Designing a minibinder against dihydroneopterin aldolase

The target is 7,8-dihydroneopterin aldolase from Bacteroidales, an enzyme of folate biosynthesis.

Target sequence: MAMTTKIEVNGLRMQGYHGVFAQETRVGNLFSYDVEVIVPWLDAAGSDDISLTVSYADIVDVVREVNAEPSRLLEHLALRLRQALLGRFGEIEGGRVRVAKLTPPVAGSEMDSAAVVIEW

Starting binder, 74 residues: GSKEIIPISPEEKENQVYSLRQLIKYAFRENLSPAEVRYVLNGFQELADEFANDALAEVVARLTVKAEEYEAAQ

Computed backbone of the complex, before any changes:
């Protein structure tokens, strides 16, 4: 059985301006990103050569770039993140992205977050 | 153009108040900087003026006092 590598960035938090309400686009909200990418086993793990693997630092950069452009829907934000990861890293065999709004503007409801998950 | 009060529904006004309370609650829970807290409060004051949201303005005023206490404790 060929080995695969799962690379995760979990709980990456940053301010973003995604949403449709005025407070969301003007003041913003706090977002949390979880990213999981599945790549084939790479000689980087055996050779300690960073040029041969997907770096979690590169994943963080992709998330920052995607987060910097506002989206109206969390579903669209999640799709943009998936597409950006696939465009940046050709070796991805599968993955999962979770985008969460930590301060959703739903009056009368107490919740820790509202989130969208895309798996492929 | 001229300054314009943008009408929003009572439900949207309530959502603005809720959003402010949640952001400040999160900021204190996660120990965000006083500058981050002030940014939020200033932004919501602008919204209160723009949308004539008196309830929001009242909450901003109350939380501004709490934010000053938070800053003094740093």
């Amino acid at each position: 059985m060929a080995m695969t590598t799962k690379i995760e960035v979990n709980g990456l938090r940053m301010q973003g301006y995604h949403g449709v309400f005025a407070q969301e686009t003007r003041v913003g909200n706090l977002f949390s990103y979880d990213v999981e990418v599945i790549v084939p086993w790479l000689d980087a793990a055996g050779s300690d050569d960073i040029s041969l693997t997907v770096s979690y630092a590169d994943i963080v950069d992709v998330v920052r770039e995607v987060n910097a452009e506002p989206s109206r829907l969390l579903e669209h934000l999640a799709l943009r993140l998936r597409q950006a990861l696939l465009g940046r890293f050709g070796e991805i065999e599968g993955g999962r992205v979770r985008v969460a709004k930590l301060t959703p503007p739903v009056a009368g409801s107490e919740m820790d977050s509202a989130a969208v998950v895309i798996e492929w | 153009g001229s300054k314009e009060i943008i009408p929003i529904s009572p439900e949207e006004k309530e959502n603005q108040v809720y959003s402010l309370r949640q952001l400040i609650k999160y900021a204190f829970r996660e120990n965000l900087s006083p500058a981050e807290v002030r940014y939020v409060l200033n932004g919501f004051q602008e919204l209160a003026d723009e949308f004539a949201n008196d309830a929001l303005a009242e909450v901003v005023a109350r939380l501004t006092v709490k934010a000053e206490e938070y800053e003094a404790a740093q």

The site spans two stretches of the target: R13 to L30, which includes a short helix, and L102 to D112, mostly loop. The binder's first two helices face it. All structures and outcomes here are model predictions, untested by experiment. Every edit is to the binder, and each variant is compared with the reference, the best design so far.

1. E14, in helix 1, rests on target A107, and E46, in helix 2, grazes target R26. Do E14→L and E46→K together help, hurt or do neither? They hurt predicted binding badly, and no reliable pose emerges. Lysine may be repelled by the arginine, but either edit could be responsible.

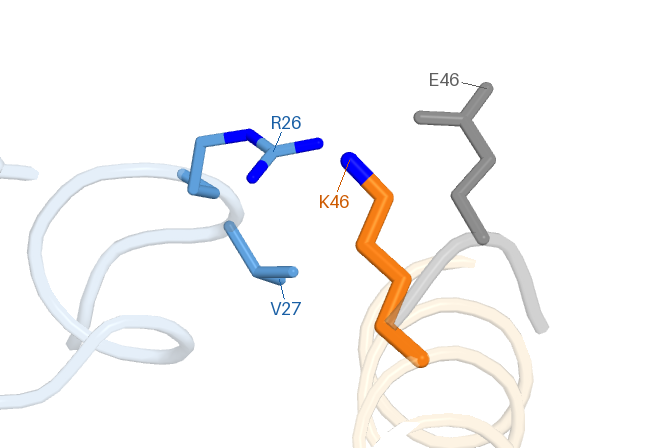
E46→K overlaid on the reference pose near target R26 and V27, with the old side chain gray, the new orange and target residues blue. The close-ups each come from a single predicted structure, whose polar contacts are dashed; the text goes by what most predictions agree on, which may be fewer bonds.

2. S19, in helix 1, packs against target Q23 and hydrogen-bonds to it. Does S19→T affect binding? It seems to: predicted binding weakens, and the placement becomes uncertain. Threonine keeps the hydroxyl, but its branch next to the backbone may fit poorly here.

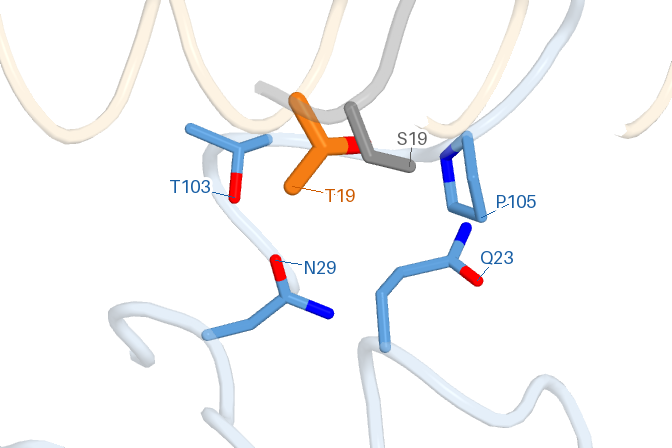
S19→T with target Q23, N29, T103 and P105.

3. L47, in helix 2, lies against target A22, Q23 and R26. What would you expect L47→G to do to binding? Probably weaken it greatly. No dependable pose is found. Glycine removes the side chain covering the target's helix and may also loosen the binder's own.

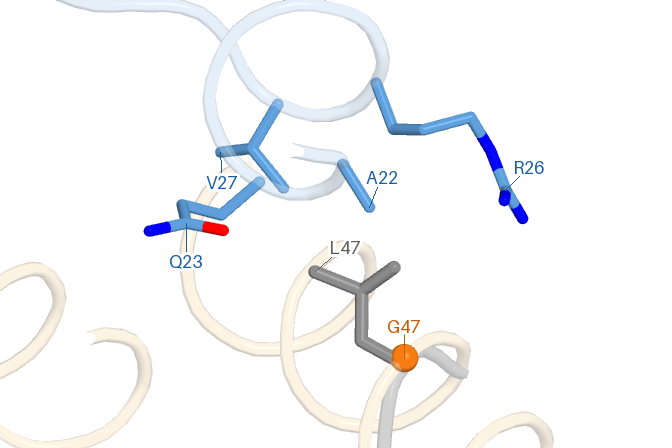
L47→G overlaid on the reference pose, with target A22, Q23, R26 and V27.

4. In helix 1, N15 hydrogen-bonds to the backbone of target A107, while Y18 packs along target P105 to A107 and bonds to the S109 backbone. Does a variant with N15→L and Y18→F bind more tightly than the reference? Yes, it is predicted to, and it becomes the reference. L15 packs against target F21, P105 and A107, and F18 against target V106, G108 and S109. Binder Y39 also gains a bond to target V27's backbone. Nonpolar packing seems to outweigh the two lost hydrogen bonds, though neither edit can be credited alone.

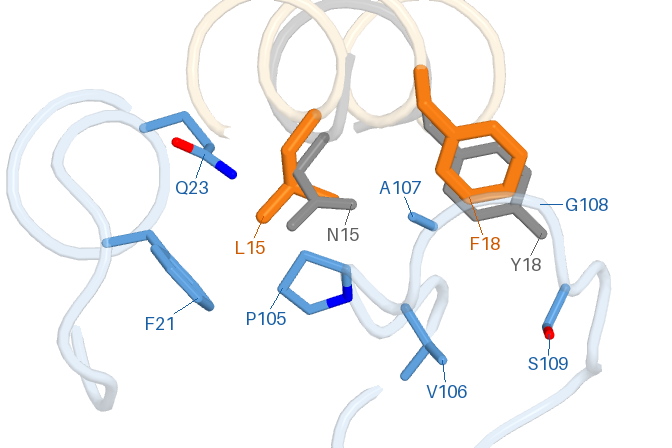
N15→L and Y18→F with target F21, Q23 and P105 to S109.

5. S19 bonds to target Q23, and K25, also in helix 1, forms a salt bridge with target E110. How would you rate S19→N with K25→V? Neutral, by prediction, so the reference stays. N19 keeps the bond, reaches target P105 and adds a bond to the T103 backbone, while V25 has no lasting contact. Gains and losses may cancel.

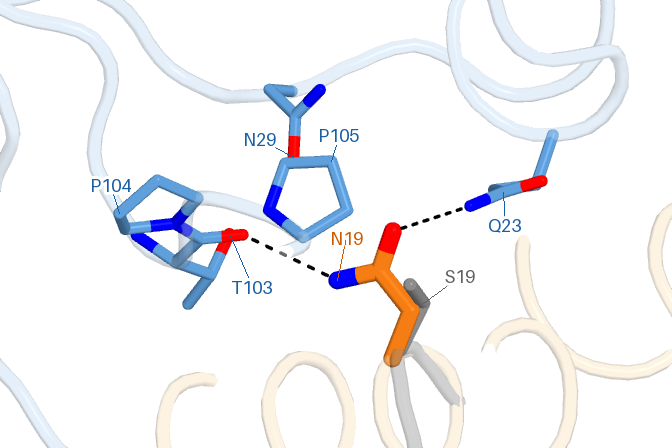
S19→N with target Q23, N29 and T103 to P105.

6. L47 covers target A22, Q23 and R26. Does L47→F change binding? Apparently so: modelled binding weakens sharply. F47 touches the same residues plus target V27, but binder S19 and V40 lose their packing on target Q23 and V27, respectively. The ring probably takes too much room and disturbs its neighbors.

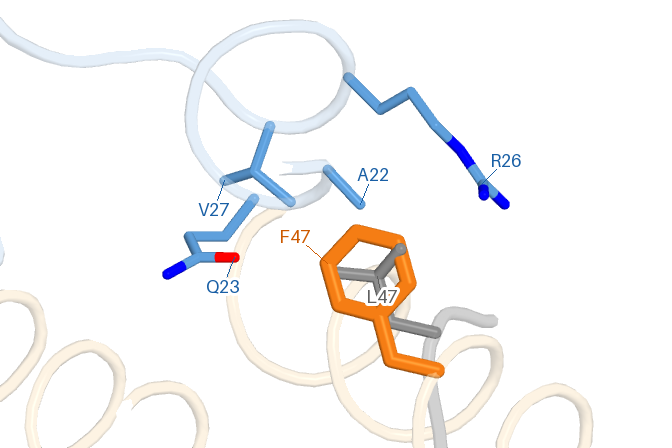
L47→F with target A22, Q23, R26 and V27.

7. E12, early in helix 1, leans on target F21. What should E12→N do to binding strength, if anything? Probably nothing, and the reference stands. N12 loses steady contact, while binder P10 gains a backbone hydrogen bond with target A22. The glutamate's contact looks dispensable or easily replaced.

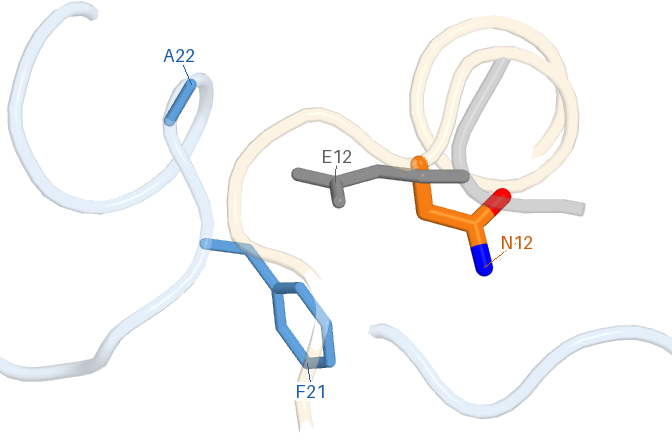
E12→N with target F21 and A22.

8. R29, in helix 1, brushes target D112, and G43, in helix 2, just reaches target V27. Does the variant with R29→H and G43→K bind more tightly? No, it is predicted to bind far less tightly. H29 makes no stable contact. K43 packs on target V27, but binder Y39 and V40 lose their hold on that valine. Crowding where glycine left space is plausible, though the lost arginine may matter too.

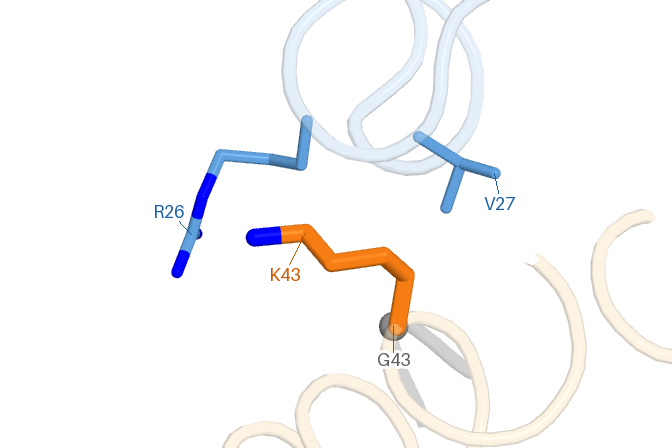
G43→K with target R26 and V27.

9. L23, in helix 1, sits lightly against target G28, N29 and T103. Does L23→Q help, hurt or leave things unchanged? It helps predicted binding greatly, and this variant becomes the reference. The new glutamine hydrogen-bonds to the backbone of target G28, and binder L47 takes over from V40 in packing on target V27. The amide probably satisfies a backbone group that leucine could only cover.

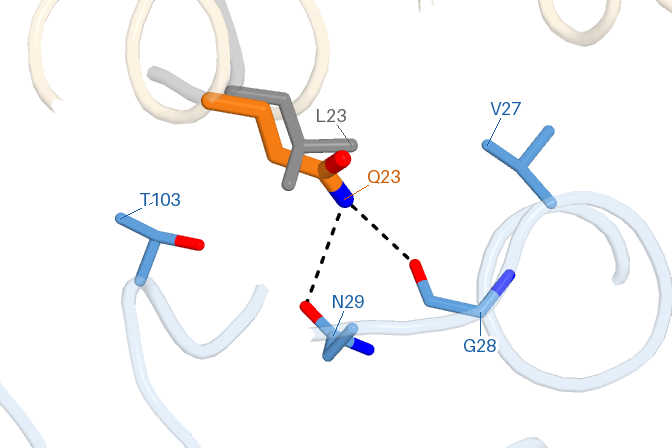
L23→Q with target V27, G28, N29 and T103.

10. In helix 1, Q16 skims target A22 and Q23, and F18 lies along target V106, G108 and S109. Do Q16→K and F18→L affect binding? They seem to: predicted binding falls steeply, with no trustworthy pose. Leucine may cover the loop less well than a flat ring, or the new charge may be unwelcome.

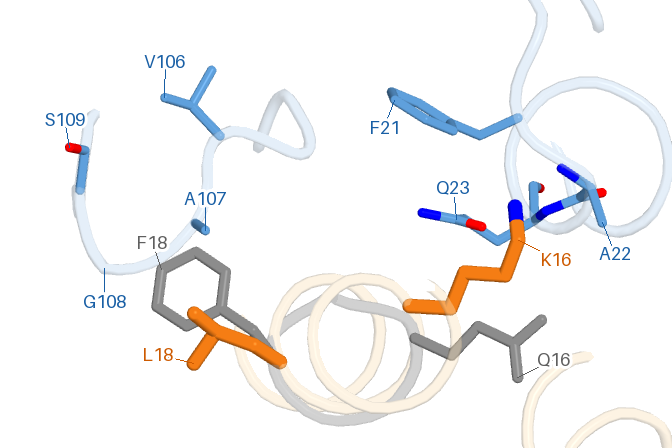
Q16→K and F18→L overlaid on the reference pose, with target F21 to Q23 and V106 to S109.

11. Q16 lies at the edge of target A22 and Q23, while L47 packs on both and on target R26 and V27. What would you expect from Q16→H with L47→Y? Probably much weaker binding. The variant has no convincing placement. The result echoes phenylalanine at 47, suggesting that rings are too bulky there, although histidine may contribute.

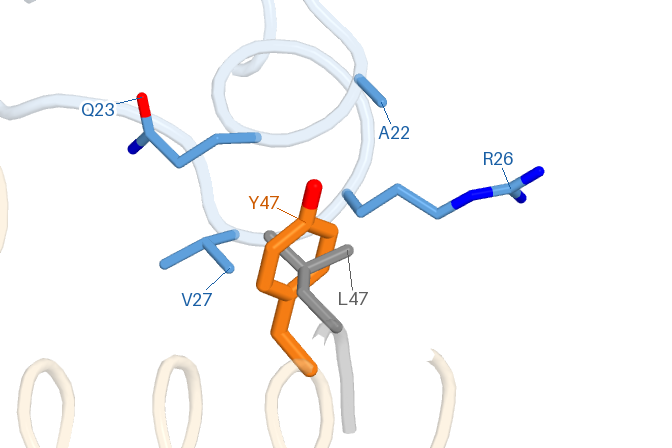
L47→Y with target A22, Q23, R26 and V27.

12. Y26, in helix 1, hydrogen-bonds to target R13 and packs on target L30, L102 and T103. L32, in the following loop, grazes target L30. Do Y26→F and L32→M tighten binding? No, predicted binding is about as tight, and neither edit is kept. F26 retains target L102 and T103, M32 packs on target L30, and binder E30 forms a salt bridge with target R13. These contacts may make up for the missing hydroxyl.

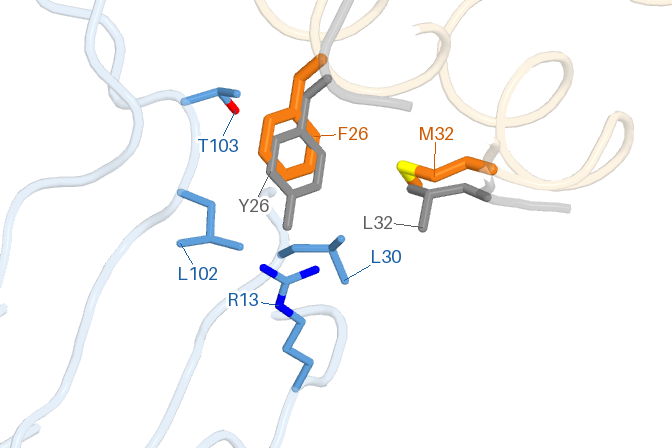
Y26→F and L32→M with target R13, L30, L102 and T103.

13. S19 bonds to target Q23. Y39, in helix 2, bonds to target Y17 and the V27 backbone, and packs on V27. How do S19→N and Y39→F rate? Neutral in the prediction, leaving the reference in place. F39 loses both bonds and makes only glancing contact. N19 trades its bond to target Q23 for one to the T103 backbone and packs on P105, which may compensate.

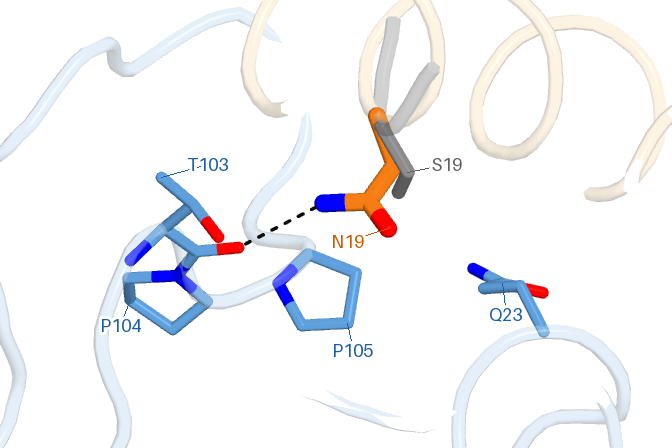
S19→N with target Q23 and T103 to P105.

14. Q22, in helix 1, packs on target T103 and E110. Does Q22→M affect binding? It doesn't appear to in the model, so glutamine stays. M22 keeps only the contact with target E110, suggesting that a similarly long side chain serves without an amide.

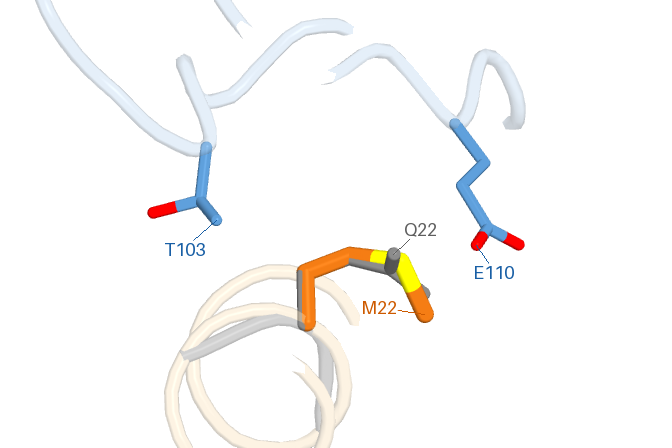
Q22→M with target T103 and E110.

15. N31, in the loop between the helices, has no lasting contact with the target. What might N31→G do to binding? Probably nothing, and it is not kept. Glycine makes no steady contact either, and the loop presumably tolerates the extra flexibility.

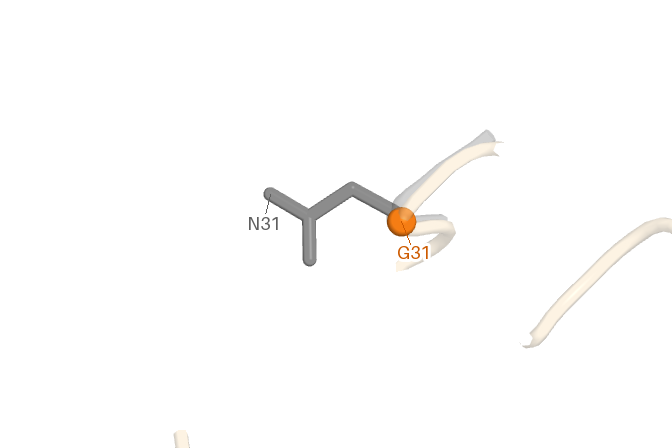
N31→G, with no target residue close enough to draw.

16. E12 touches target F21, and F44, in helix 2, packs on target Q23 and V27. Does the variant with E12→N and F44→H bind more tightly? No, less tightly, by prediction. N12 again loses contact, and H44 keeps only target V27. Since E12→N alone was neutral earlier, the likely cause is the smaller, more polar ring at 44.

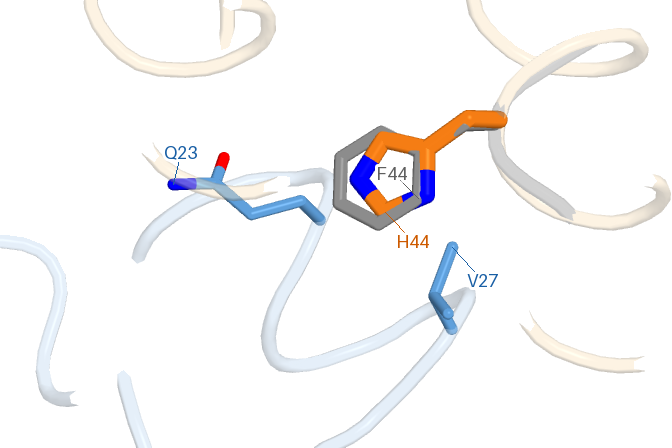
F44→H with target Q23 and V27.

17. L32, in the loop, makes light contact with target L30. Is L32→W helpful, harmful or neutral? Harmful to predicted binding. W32 touches that leucine no more firmly, and binder Y39 stops packing on target V27. The bulky ring may shift helix 2 while gaining nothing itself.

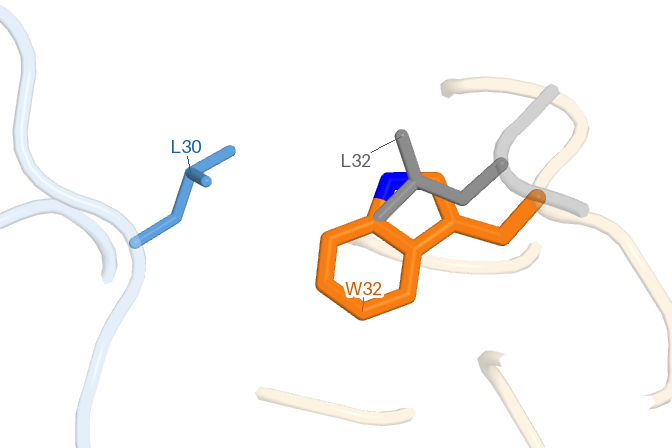
L32→W with target L30.

18. L15 nestles against target F21 and P105 to A107, and F44 against target Q23 and V27. Do L15→I and F44→L affect binding? They seem to: predicted binding weakens greatly, and no pose is reliable. Both positions stay hydrophobic, so shape probably matters at one or both.

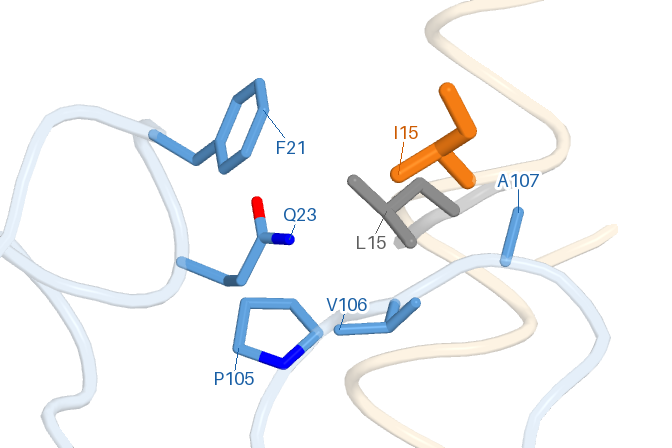
L15→I overlaid on the reference pose, with target F21, Q23 and P105 to A107.

The best design overall is the variant from trial 9, carrying N15→L, Y18→F and L23→Q. It has a confidently modelled interface and is predicted to bind far better than the start.

Final binder: GSKEIIPISPEEKELQVFSLRQQIKYAFRENLSPAEVRYVLNGFQELADEFANDALAEVVARLTVKAEEYEAAQ

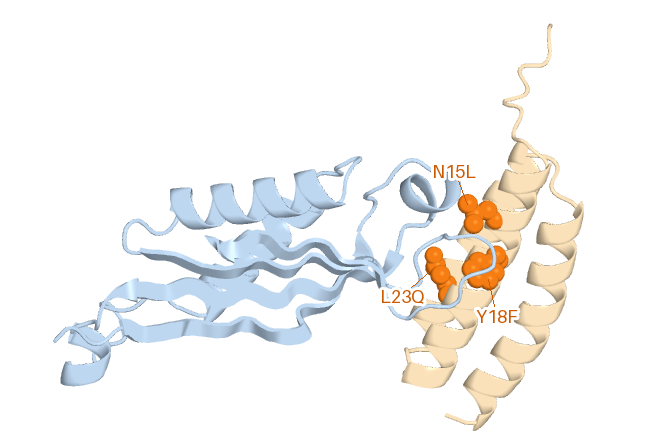
The final complex, with the target pale blue, the binder pale orange and the side chains changed from the start as orange spheres.

So what does this target want? On binder helix 1, the predictions favor leucine at 15 and phenylalanine at 18, as a pair, against target F21 and the P105 to S109 loop. At 23, they favor glutamine bonding to target G28's backbone, the clearest gain from a single edit. On helix 2, they favor phenylalanine at 44 and leucine at 47 over the target's short helix, probably with room left at 43.

Around this core, binder Y26 and Y39 supply hydrogen bonds, and K25, R29 and E50 pair with target E110, D112 and R26, respectively. Binder positions 12, 22 and 31 tolerate the changes tried, and 19 accepts serine or asparagine. The predictions argue against threonine at 19, tryptophan at 32, histidine at 44, and either glycine or an aromatic ring at 47.